# Reading a nanobody interface change by change: a LuxR C-terminal-related transcriptional regulator from Methylicorpusculum

Target, possibly one domain of the full protein: MSSSCLNLLLLSYGHDPFEGYDGLQRHDFEIQRYRLTPDFTCGADFSAFNLVGLDGLMPSESILELLQTQQKTETSKFIIFNLQENIQNAVNYLQAGARGILTGKHEQQEVADIFQAVHQGAIYIDNDVAQKLAMRHIKKILEPFDTLSSREFDVFCLIAEDFPITYIANQLTISLKTVFNCQTAIRRKLNVQHNEQFKLIAKNNGLI

Starting nanobody: EVQLVESGGGLVQAGGSLRLSCVASGIDVEDTIMAWYRQPPGNERDWVATIIGDKTSYADSVKGRFTVSRDNAKNTLYLQMNSLEPEDTATYYCWDELKSIWGQGTLVTVSS

Predicted structure:
């Protein structure tokens, strides 16, 4: 028997990196493609699709809402493509149930293999994101960051990347008070007086 | 301007059938995600059926009785409603998911 045919839904917000990929449209996948508009709100039931591709150029809150809404059926696997350069978003999407994270262009057969693997239960993460995630976790267990809790380290990285406090609280699903307490603990543990020093420490240690 | 116009509603006895139509203008129904919703008297709108490409899905309360379909040449979405029950009494709305546009609705009344 030839490979099973899978129902694939692709929702693009910007450029569709899979345009023209014949292998996705022939015997491997039945594909429906739609271009989202800025007014898009989604209440649709995607359970008829084995795989759903969501454009990472969408606002992260919209992606998270879609993932959470669709998780209750557990019939569809979700893949984020065109991921913006913010590895905390990759973590958040994976935690919310995404099983594929793509940032770049891939050859047609590679895309087909990725989507098939995700359908079969694999988690796929593009190498550049996977390397950043791995390096971030390695640095967390090394001096000077080994004294930080996991939460404190996440807050440190976001402050070092110049994100506002309200954004940090929202991204980590914690209170502003908790962000403030983390900042105080980070300053004490890293022996610095001001948050402005976090960026220099992160650069000196290869985090940014 | 995008417009969705429903028709085909009316009074029908329990066990009967109706076919609703939704004619679109300003968009092609094949290029968007179309759905039917219904609003029973005094209640909120409930999802009924969705068509995405050639795939359909249905609320549990209507599975096996209702069929959504599309005629691209007529730019029309259909809802075939069979084995109607008084609980199916509602105003039925056509919905364009990607444009977030509702039709004006068509009333279906199912008498016992």
């Amino acid at each position: 028997m030839s490979s099973s045919c899978l129902n694939l839904l692709l929702l693009s917000y910007g450029h569709d990196p899979f345009e023209g990929y014949d292998g996705l449209q022939r015997h491997d996948f039945e594909i429906q493609r739609y271009r989202l508009t800025p007014d898009f709100t989604c209440g649709a039931d995607f359970s008829a699709f084995n795989l759903v591709g969501l454009d990472g150029l969408m606002p992260s809150e919209s992606i998270l809402e879609l993932l959470q809404t669709q998780q209750k059926t557990e019939t569809s696997k979700f893949i984020i493509f065109n991921l913006q350069e913010n590895i905390q978003n990759a973590v958040n999407y994976l935690q919310a149930g995404a099983r594929g994270i793509l940032t770049g262009k891939h050859e047609q057969q590679e895309v087909a293999d990725i989507f098939q693997a995700v359908h079969q239960g694999a988690i796929y993460i593009d190498n550049d994101v996977a390397q950043k995630l791995a390096m971030r976790h390695i640095k967390k267990i090394l001096e000077p960051f080994d004294t930080l809790s996991s939460r404190e380290f996440d807050v440190f990285c976001l402050i070092a990347e110049d994100f506002p406090i309200t954004y940090i609280a929202n991204q980590l699903t914690i209170s502003l008070k908790t962000v403030f307490n983390c900042q105080t603990a980070i300053r004490r543990k890293l022996n610095v007086q001001h948050n402005e020093q976090f960026k220099l420490i992160a650069k000196n240690n290869g985090l940014i | 301007e995008v417009q969705l116009v429903e028709s085909g509603g009316g009074l029908v006895q329990a066990g009967g059938s109706l076919r609703l139509s939704c004619v679109a203008s300003g968009i092609d129904v094949e290029d968007t995600i179309m759905a039917w919703y219904r609003q029973p008297p005094g209640n909120e709108r409930d999802w009924v059926a969705t068509i995405i490409g050639d795939k359909t899905s249905y609320a549990d309360s209507v599975k096996g009785r209702f069929t959504v379909s599309r005629d691209n040449a007529k730019n029309t979405l259909y809802l075939q409603m069979n084995s109607l029950e008084p609980e199916d009494t509602a105003t039925y709305y056509c919905w364009d998911e990607l444009k977030s546009i509702w039709g004006q609705g068509t009333l279906v009344t199912v008498s016992s």

Everything here, structures and outcomes alike, is a model's prediction and not a lab measurement. Residues are numbered straight along each chain as shown.

## CDR2 and CDR3: positions 52, 98 and 100

Round 1 makes two changes to the starting binder: isoleucine 52 to glycine and leucine 98 to isoleucine. Ile52, in CDR2, lies against the target's Tyr34, Phe46 and Phe49. Leu98, in CDR3, covers Tyr34 and Phe40, and its backbone hydrogen-bonds to Thr37. Scored together, the predicted verdict is a plain loss, so the starting design stays the running best. The model places neither new residue with confidence. Glycine has no side chain to cover those aromatic rings, which may be the problem, but the pair can't be separated here.

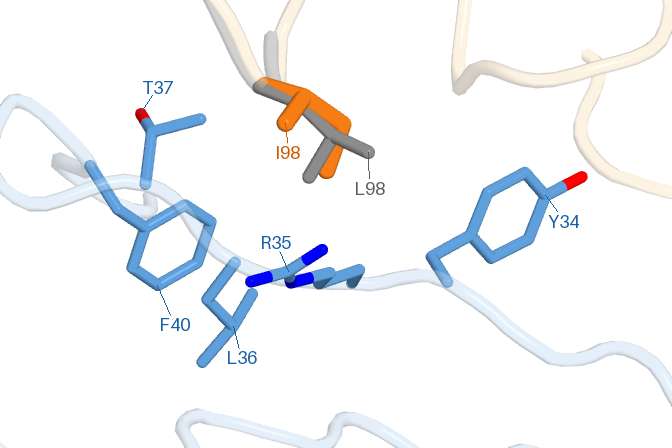
Close-up of leucine 98 to isoleucine laid onto the earlier design's pose, with the old side chain gray, the new one orange and target residues including Tyr34, Thr37 and Phe40 blue. The close-ups each come from a single predicted structure, whose polar contacts are dashed; the text goes by what most predictions agree on, which may be fewer bonds.

Round 2 again takes leucine 98 to isoleucine, now with serine 100 to asparagine. The side chain of Ser100, also in CDR3, hydrogen-bonds to the backbone of the target's Asp39. The double-changed form of the binder is predicted to grip the target far more tightly, and it becomes the running best. Ile98 now rests on Tyr34 and Leu36, keeps its backbone bond to Thr37 and adds a backbone-to-backbone one with Phe40. Asn100 lies against Asp39, and the binder's Trp95 picks up Gly43. Perhaps the larger asparagine covers more of Asp39, but nothing here divides the credit.

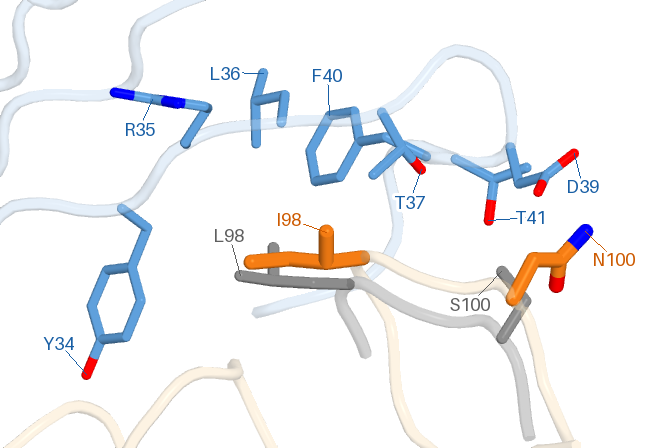
Close-up of leucine 98 to isoleucine and serine 100 to asparagine, with target residues including Tyr34, Leu36, Asp39 and Phe40.

## The CDR2 turn and the edge of CDR1: positions 53 and 31

Round 3 changes glycine 53 to tyrosine. Gly53 sits in CDR2, where its backbone hydrogen-bonds to the target's Tyr34. According to the prediction, tyrosine makes the binder much worse at holding the target, and the running best stands. The new ring gets no reliable position. A likely reason is sheer size: a bulky side chain now sits where there was none.

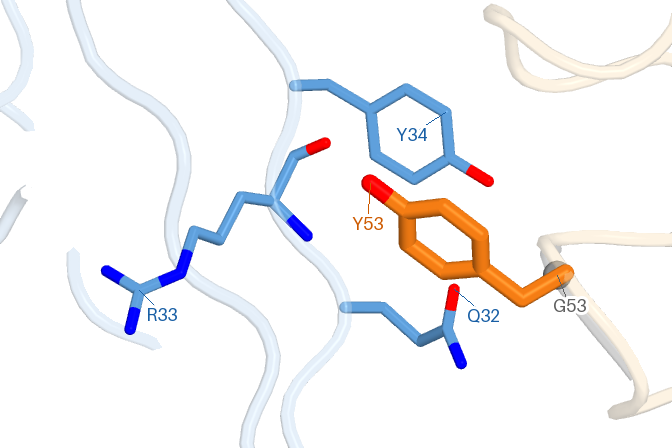
Close-up of glycine 53 to tyrosine laid onto the earlier design's pose, with target residues Gln32, Arg33 and Tyr34.

Round 4 changes aspartate 31 to glutamate. Asp31, in CDR1, only grazes the target's Tyr34. Scored on its own, the change gets a neutral predicted verdict, so the running best keeps its aspartate. Glu31 grazes Tyr34 in the same way. That fits the chemistry, since the charge is the same and the side chain only slightly longer.

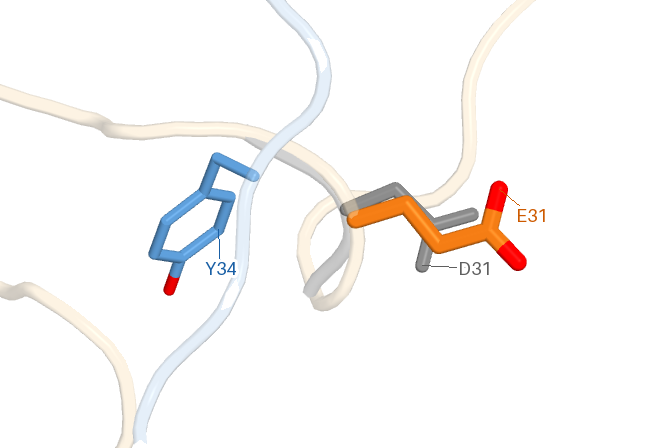
Close-up of aspartate 31 to glutamate, with target residue Tyr34.

## Charge and grease: positions 55, 98, 33 and 53

Round 5 pairs lysine 55 to arginine with isoleucine 98 to arginine. Lys55, in CDR2, forms a salt bridge with the target's Glu30 and lies against Asn7, Ala48 and Phe49. Ile98 has the Tyr34 and Leu36 contacts and backbone bonds described above. The double-arginine form is predicted to grip the target far less tightly, and the running best is unchanged. Neither arginine is placed confidently. Arginine 55 would keep its positive charge, while arginine 98 puts charge where a greasy side chain sat, so position 98 is the likelier suspect, though this round can't prove it.

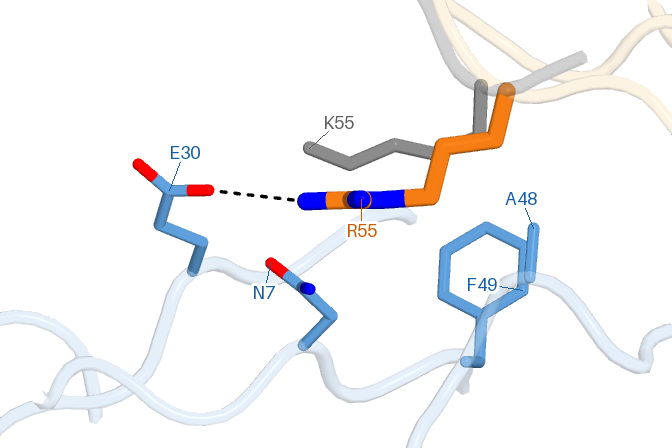
Close-up of lysine 55 to arginine, with target residues Asn7, Glu30, Ala48 and Phe49.

Round 6 changes isoleucine 33 to valine. Ile33, in CDR1, rests on the target's Tyr34. According to the prediction, this small trim makes the binder much worse at holding the target, so isoleucine stays in the running best. The model has no dependable placement for Val33. Valine is greasy too but smaller, so it may cover Tyr34 less well; the contacts don't explain why the loss is so large.

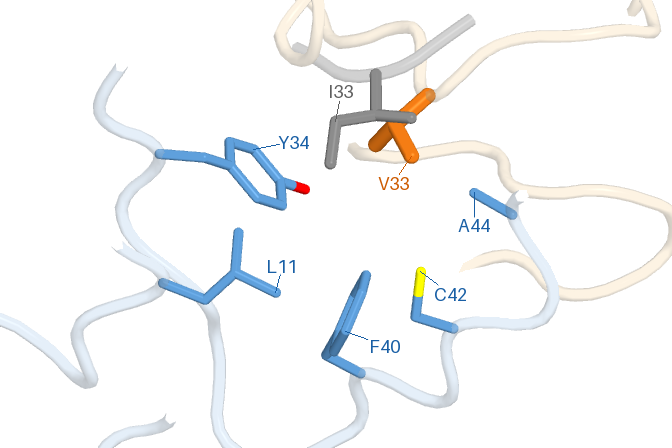
Close-up of isoleucine 33 to valine, with target residues including Leu11, Tyr34 and Phe40.

Round 7 returns to position 53, this time changing glycine to methionine. What is at stake is the same backbone hydrogen bond to the target's Tyr34. Scored alone, it gets a predicted verdict of a large loss, and the running best keeps Gly53. Met53 can't be positioned with confidence either. Methionine is flexible and has no ring, so what it shares with tyrosine is bulk, which is probably what this spot tolerates poorly.

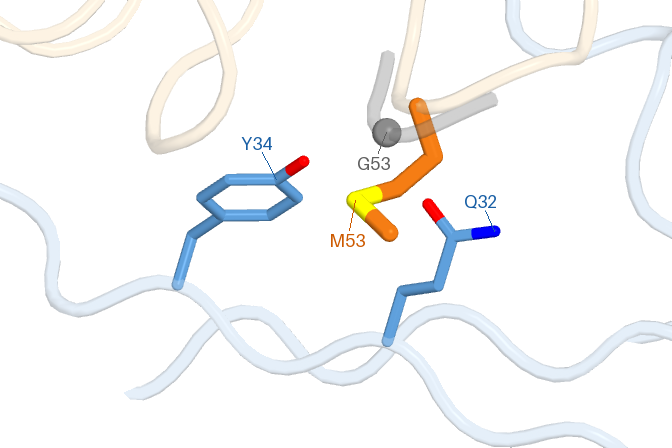
Close-up of glycine 53 to methionine, with target residues Gln32 and Tyr34.

## CDR2 facing the aromatic patch: positions 50, 52 and 31

Round 8 changes threonine 50 to valine and isoleucine 52 to valine. In the running best, Thr50 makes only slight contact with the target's Ala44 and Asp45, while Ile52 covers Leu9, Tyr34, Phe46 and Phe49. The double-valine form is predicted to grip the target less tightly, a plain loss, and it is not carried forward. Val50 now rests on Ala44, but Val52 no longer reaches Phe46. The smaller side chain at 52 may cost some greasy contact, though the two changes remain tangled.

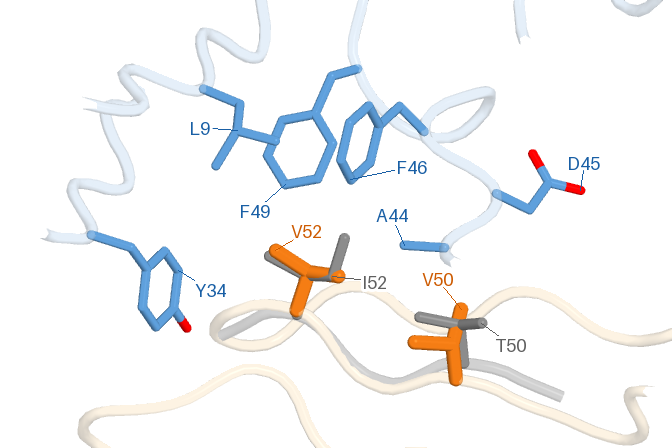
Close-up of isoleucine 52 to valine and threonine 50 to valine, with target residues including Leu9, Ala44, Asp45 and Phe46.

Round 9 combines aspartate 31 to glutamate with isoleucine 52 to threonine. The old contacts are those already given: a graze on Tyr34 for Asp31, and the greasy patch for Ile52. According to the prediction, the pair makes the binder plainly worse at holding the target, and the running best stays. Glu31 behaves as before, while Thr52 keeps Leu9, Tyr34 and Phe49 but loses Phe46. Because the glutamate was neutral alone, the loss probably comes from threonine, which is smaller and more polar.

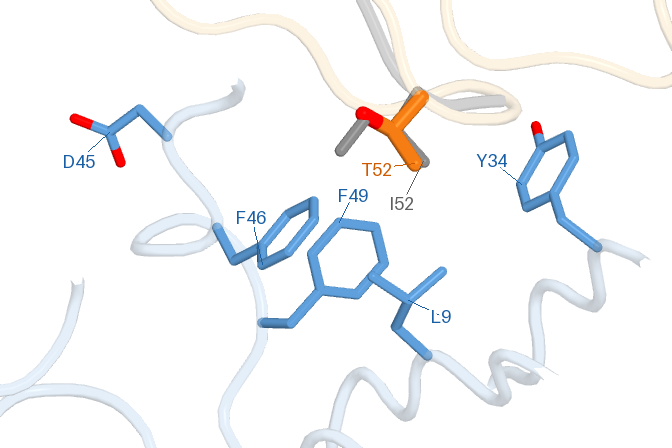
Close-up of isoleucine 52 to threonine, with target residues including Leu9, Tyr34, Phe46 and Phe49.

## The CDR3 arm and its neighbors: positions 97, 50, 100, 98 and 99

Round 10 changes threonine 50 to serine and glutamate 97 to leucine. Thr50 has only its slight contact with the target's Ala44 and Asp45. Glu97, in CDR3, lies against Phe40, Gly43 and Ala44, and its side chain hydrogen-bonds to the backbone of Gly43 and Ala44. Scored as a pair, they get a predicted verdict of a large loss, and the running best is kept. Neither new residue has a trustworthy position. Leucine's side chain can't form hydrogen bonds, a plausible cause, but serine 50 shares the round.

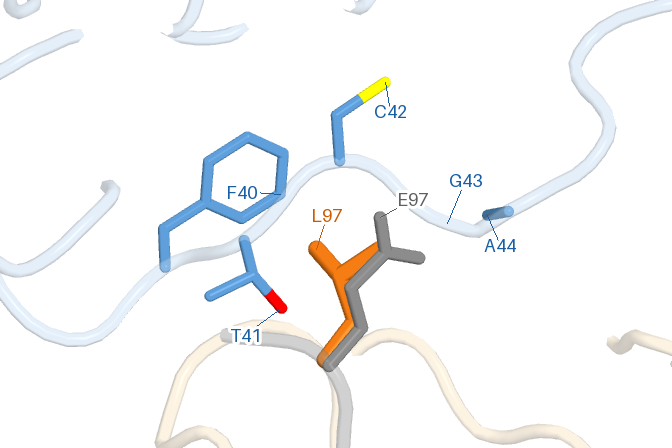
Close-up of glutamate 97 to leucine laid onto the earlier design's pose, with target residues including Phe40, Gly43 and Ala44.

Round 11 changes asparagine 100 to tyrosine, replacing the side chain that lies against the target's Asp39. The tyrosine form is predicted to grip the target far less tightly, so Asn100 remains. Tyr100 merely skims Asp39. Elsewhere in the binder, Trp47, Thr50 and Ile98 gain contacts, but Trp47 leaves Asp45, Trp95 leaves Gly43, and Tyr37 drops a side-chain hydrogen bond to the backbone of Gly43. The large ring probably fits poorly and disturbs its surroundings.

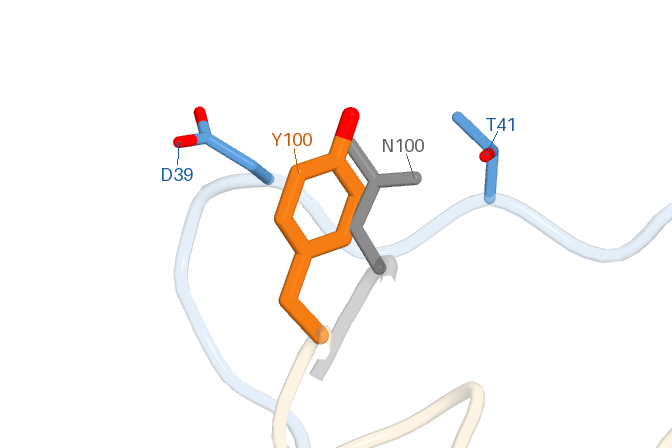
Close-up of asparagine 100 to tyrosine, with target residues Asp39 and Thr41.

Round 12 changes isoleucine 98 to glycine, removing the side chain that rests on the target's Tyr34 and Leu36. According to the prediction, the binder becomes much worse at holding the target, and the running best keeps Ile98. Gly98 has no confident placement. The likely reason is the lost greasy side chain, since glycine offers nothing in its place.

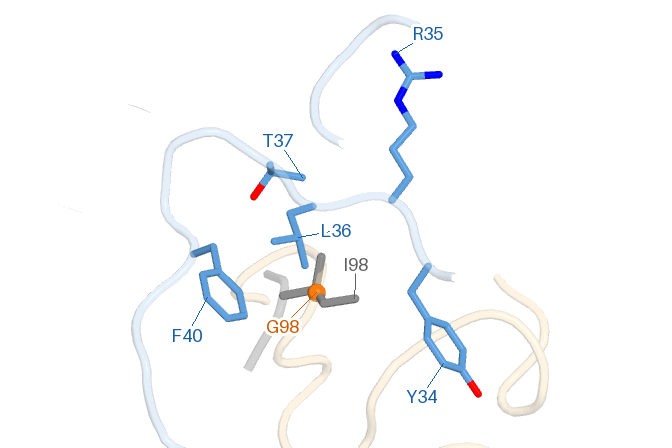
Close-up of isoleucine 98 to glycine, with target residues including Tyr34, Leu36, Thr37 and Phe40.

Round 13 changes lysine 99 to histidine. Lys99, in CDR3, has only glancing contact with the target's Thr37 and Asp39. Scored alone, histidine gets a predicted verdict of a plain gain and joins the running best. Its own contacts are just as slight, and the binder even loses Tyr37's hydrogen bond to Gly43 and Trp47's contact with Asp45. The contacts don't explain this gain.

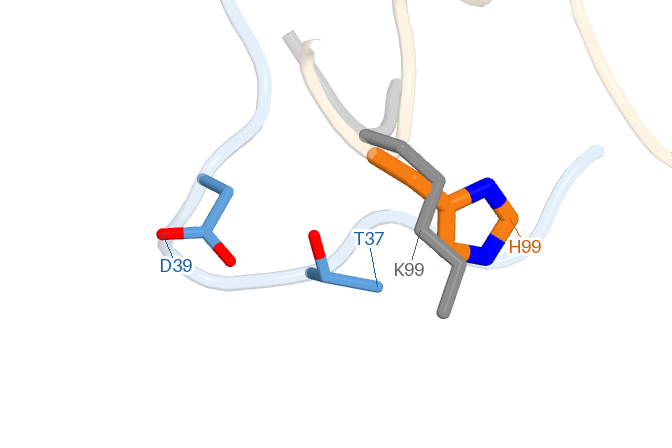
Close-up of lysine 99 to histidine, with target residues Thr37 and Asp39.

Round 14 changes isoleucine 98 to arginine, this time by itself. The contacts at stake are again Tyr34, Leu36 and the backbone bonds to Thr37 and Phe40. The arginine form is predicted to grip the target far less tightly, and the running best stands. Arg98 can't be placed reliably. A long, charged side chain probably suits this greasy spot badly, and the change alone is enough for a large predicted loss. The effect of arginine at 55 is still unknown.

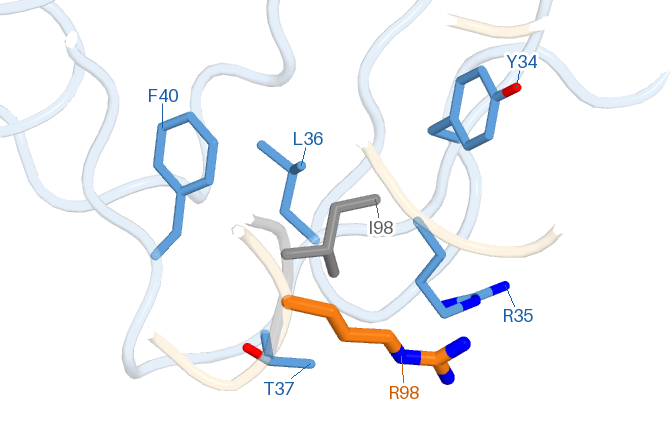
Close-up of isoleucine 98 to arginine, with target residues including Tyr34, Leu36, Thr37 and Phe40.

## CDR2 at the loop and the acid: positions 50 and 54

Round 15 changes threonine 50 to asparagine. In the running best, Thr50 now rests on the target's Ala44. According to the prediction, asparagine makes the binder plainly better at holding the target, and it becomes the running best. Asn50 touches Ala44 and Asp45, and its side chain hydrogen-bonds to the backbone of Asp45. The binder's Trp47 and Ser57 also settle against Asp45. Asparagine's larger, polar side chain plausibly accounts for the new bond.

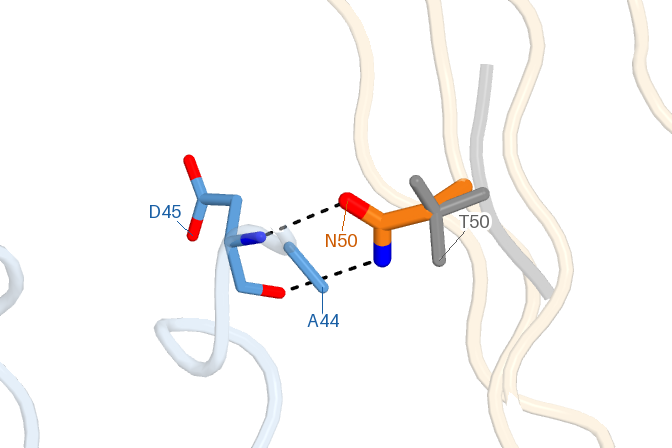
Close-up of threonine 50 to asparagine, with target residues Ala44 and Asp45.

Round 16 changes aspartate 54 to glutamine. Asp54, in CDR2, sits near the target's Glu30, two negative charges close together. Scored alone, the change gets a neutral predicted verdict, so aspartate stays. Gln54 makes no lasting contact with the target. Glutamine removes the like-charge clash but adds no grip of its own, which may be why little changes.

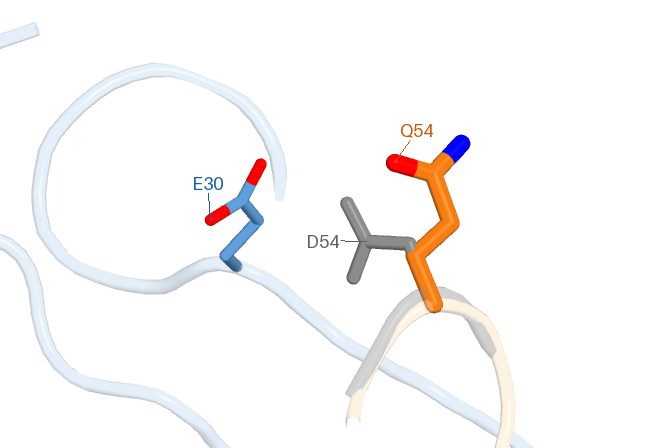
Close-up of aspartate 54 to glutamine, with target residue Glu30.

## The final design

The overall best is the round 15 binder, predicted to be far better than the start. It carries asparagine 50, isoleucine 98, histidine 99 and asparagine 100.

Final nanobody: EVQLVESGGGLVQAGGSLRLSCVASGIDVEDTIMAWYRQPPGNERDWVANIIGDKTSYADSVKGRFTVSRDNAKNTLYLQMNSLEPEDTATYYCWDEIHNIWGQGTLVTVSS

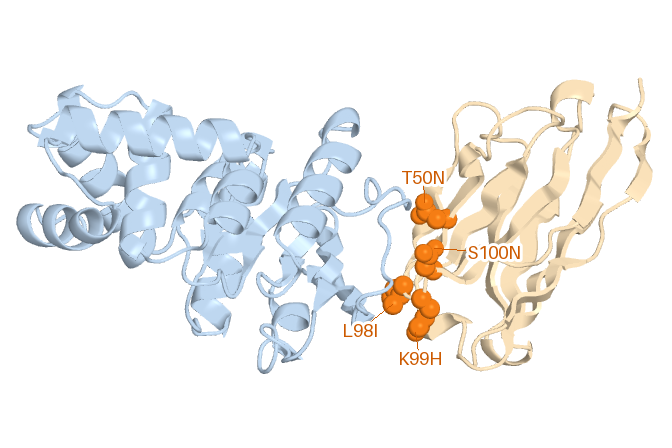
The whole final complex, with the target pale blue, the binder pale orange and the side chains that differ from the start shown as orange spheres.

## What this target wants from a binder

The predictions favor greasy side chains against the target's Tyr34 and its neighbors. Isoleucine is the best choice tried at 33, 52 and 98. Valine at 33 and glycine or arginine at 98 each bring a large predicted loss alone. At 52, glycine, valine and threonine all appear in losing pairs, with threonine the clearest case. Isoleucine over leucine at 98 is less certain, because that swap was only tried alongside other changes.

Position 53 favors glycine, and bulk there is best avoided. Along the target's loop from Asp39 to Asp45, the predictions favor compact polar side chains: asparagine at 50 and 100, though asparagine 100 arrived with isoleucine 98, and tyrosine at 100 does badly. Glutamate at 97 looks worth keeping for its bonds to the target's backbone, but its replacement was only tested in a pair. Lysine 55 pairs sensibly with Glu30, and arginine there remains unresolved. Histidine at 99 is favored without a visible reason, while 31 and 54 tolerate the changes tried.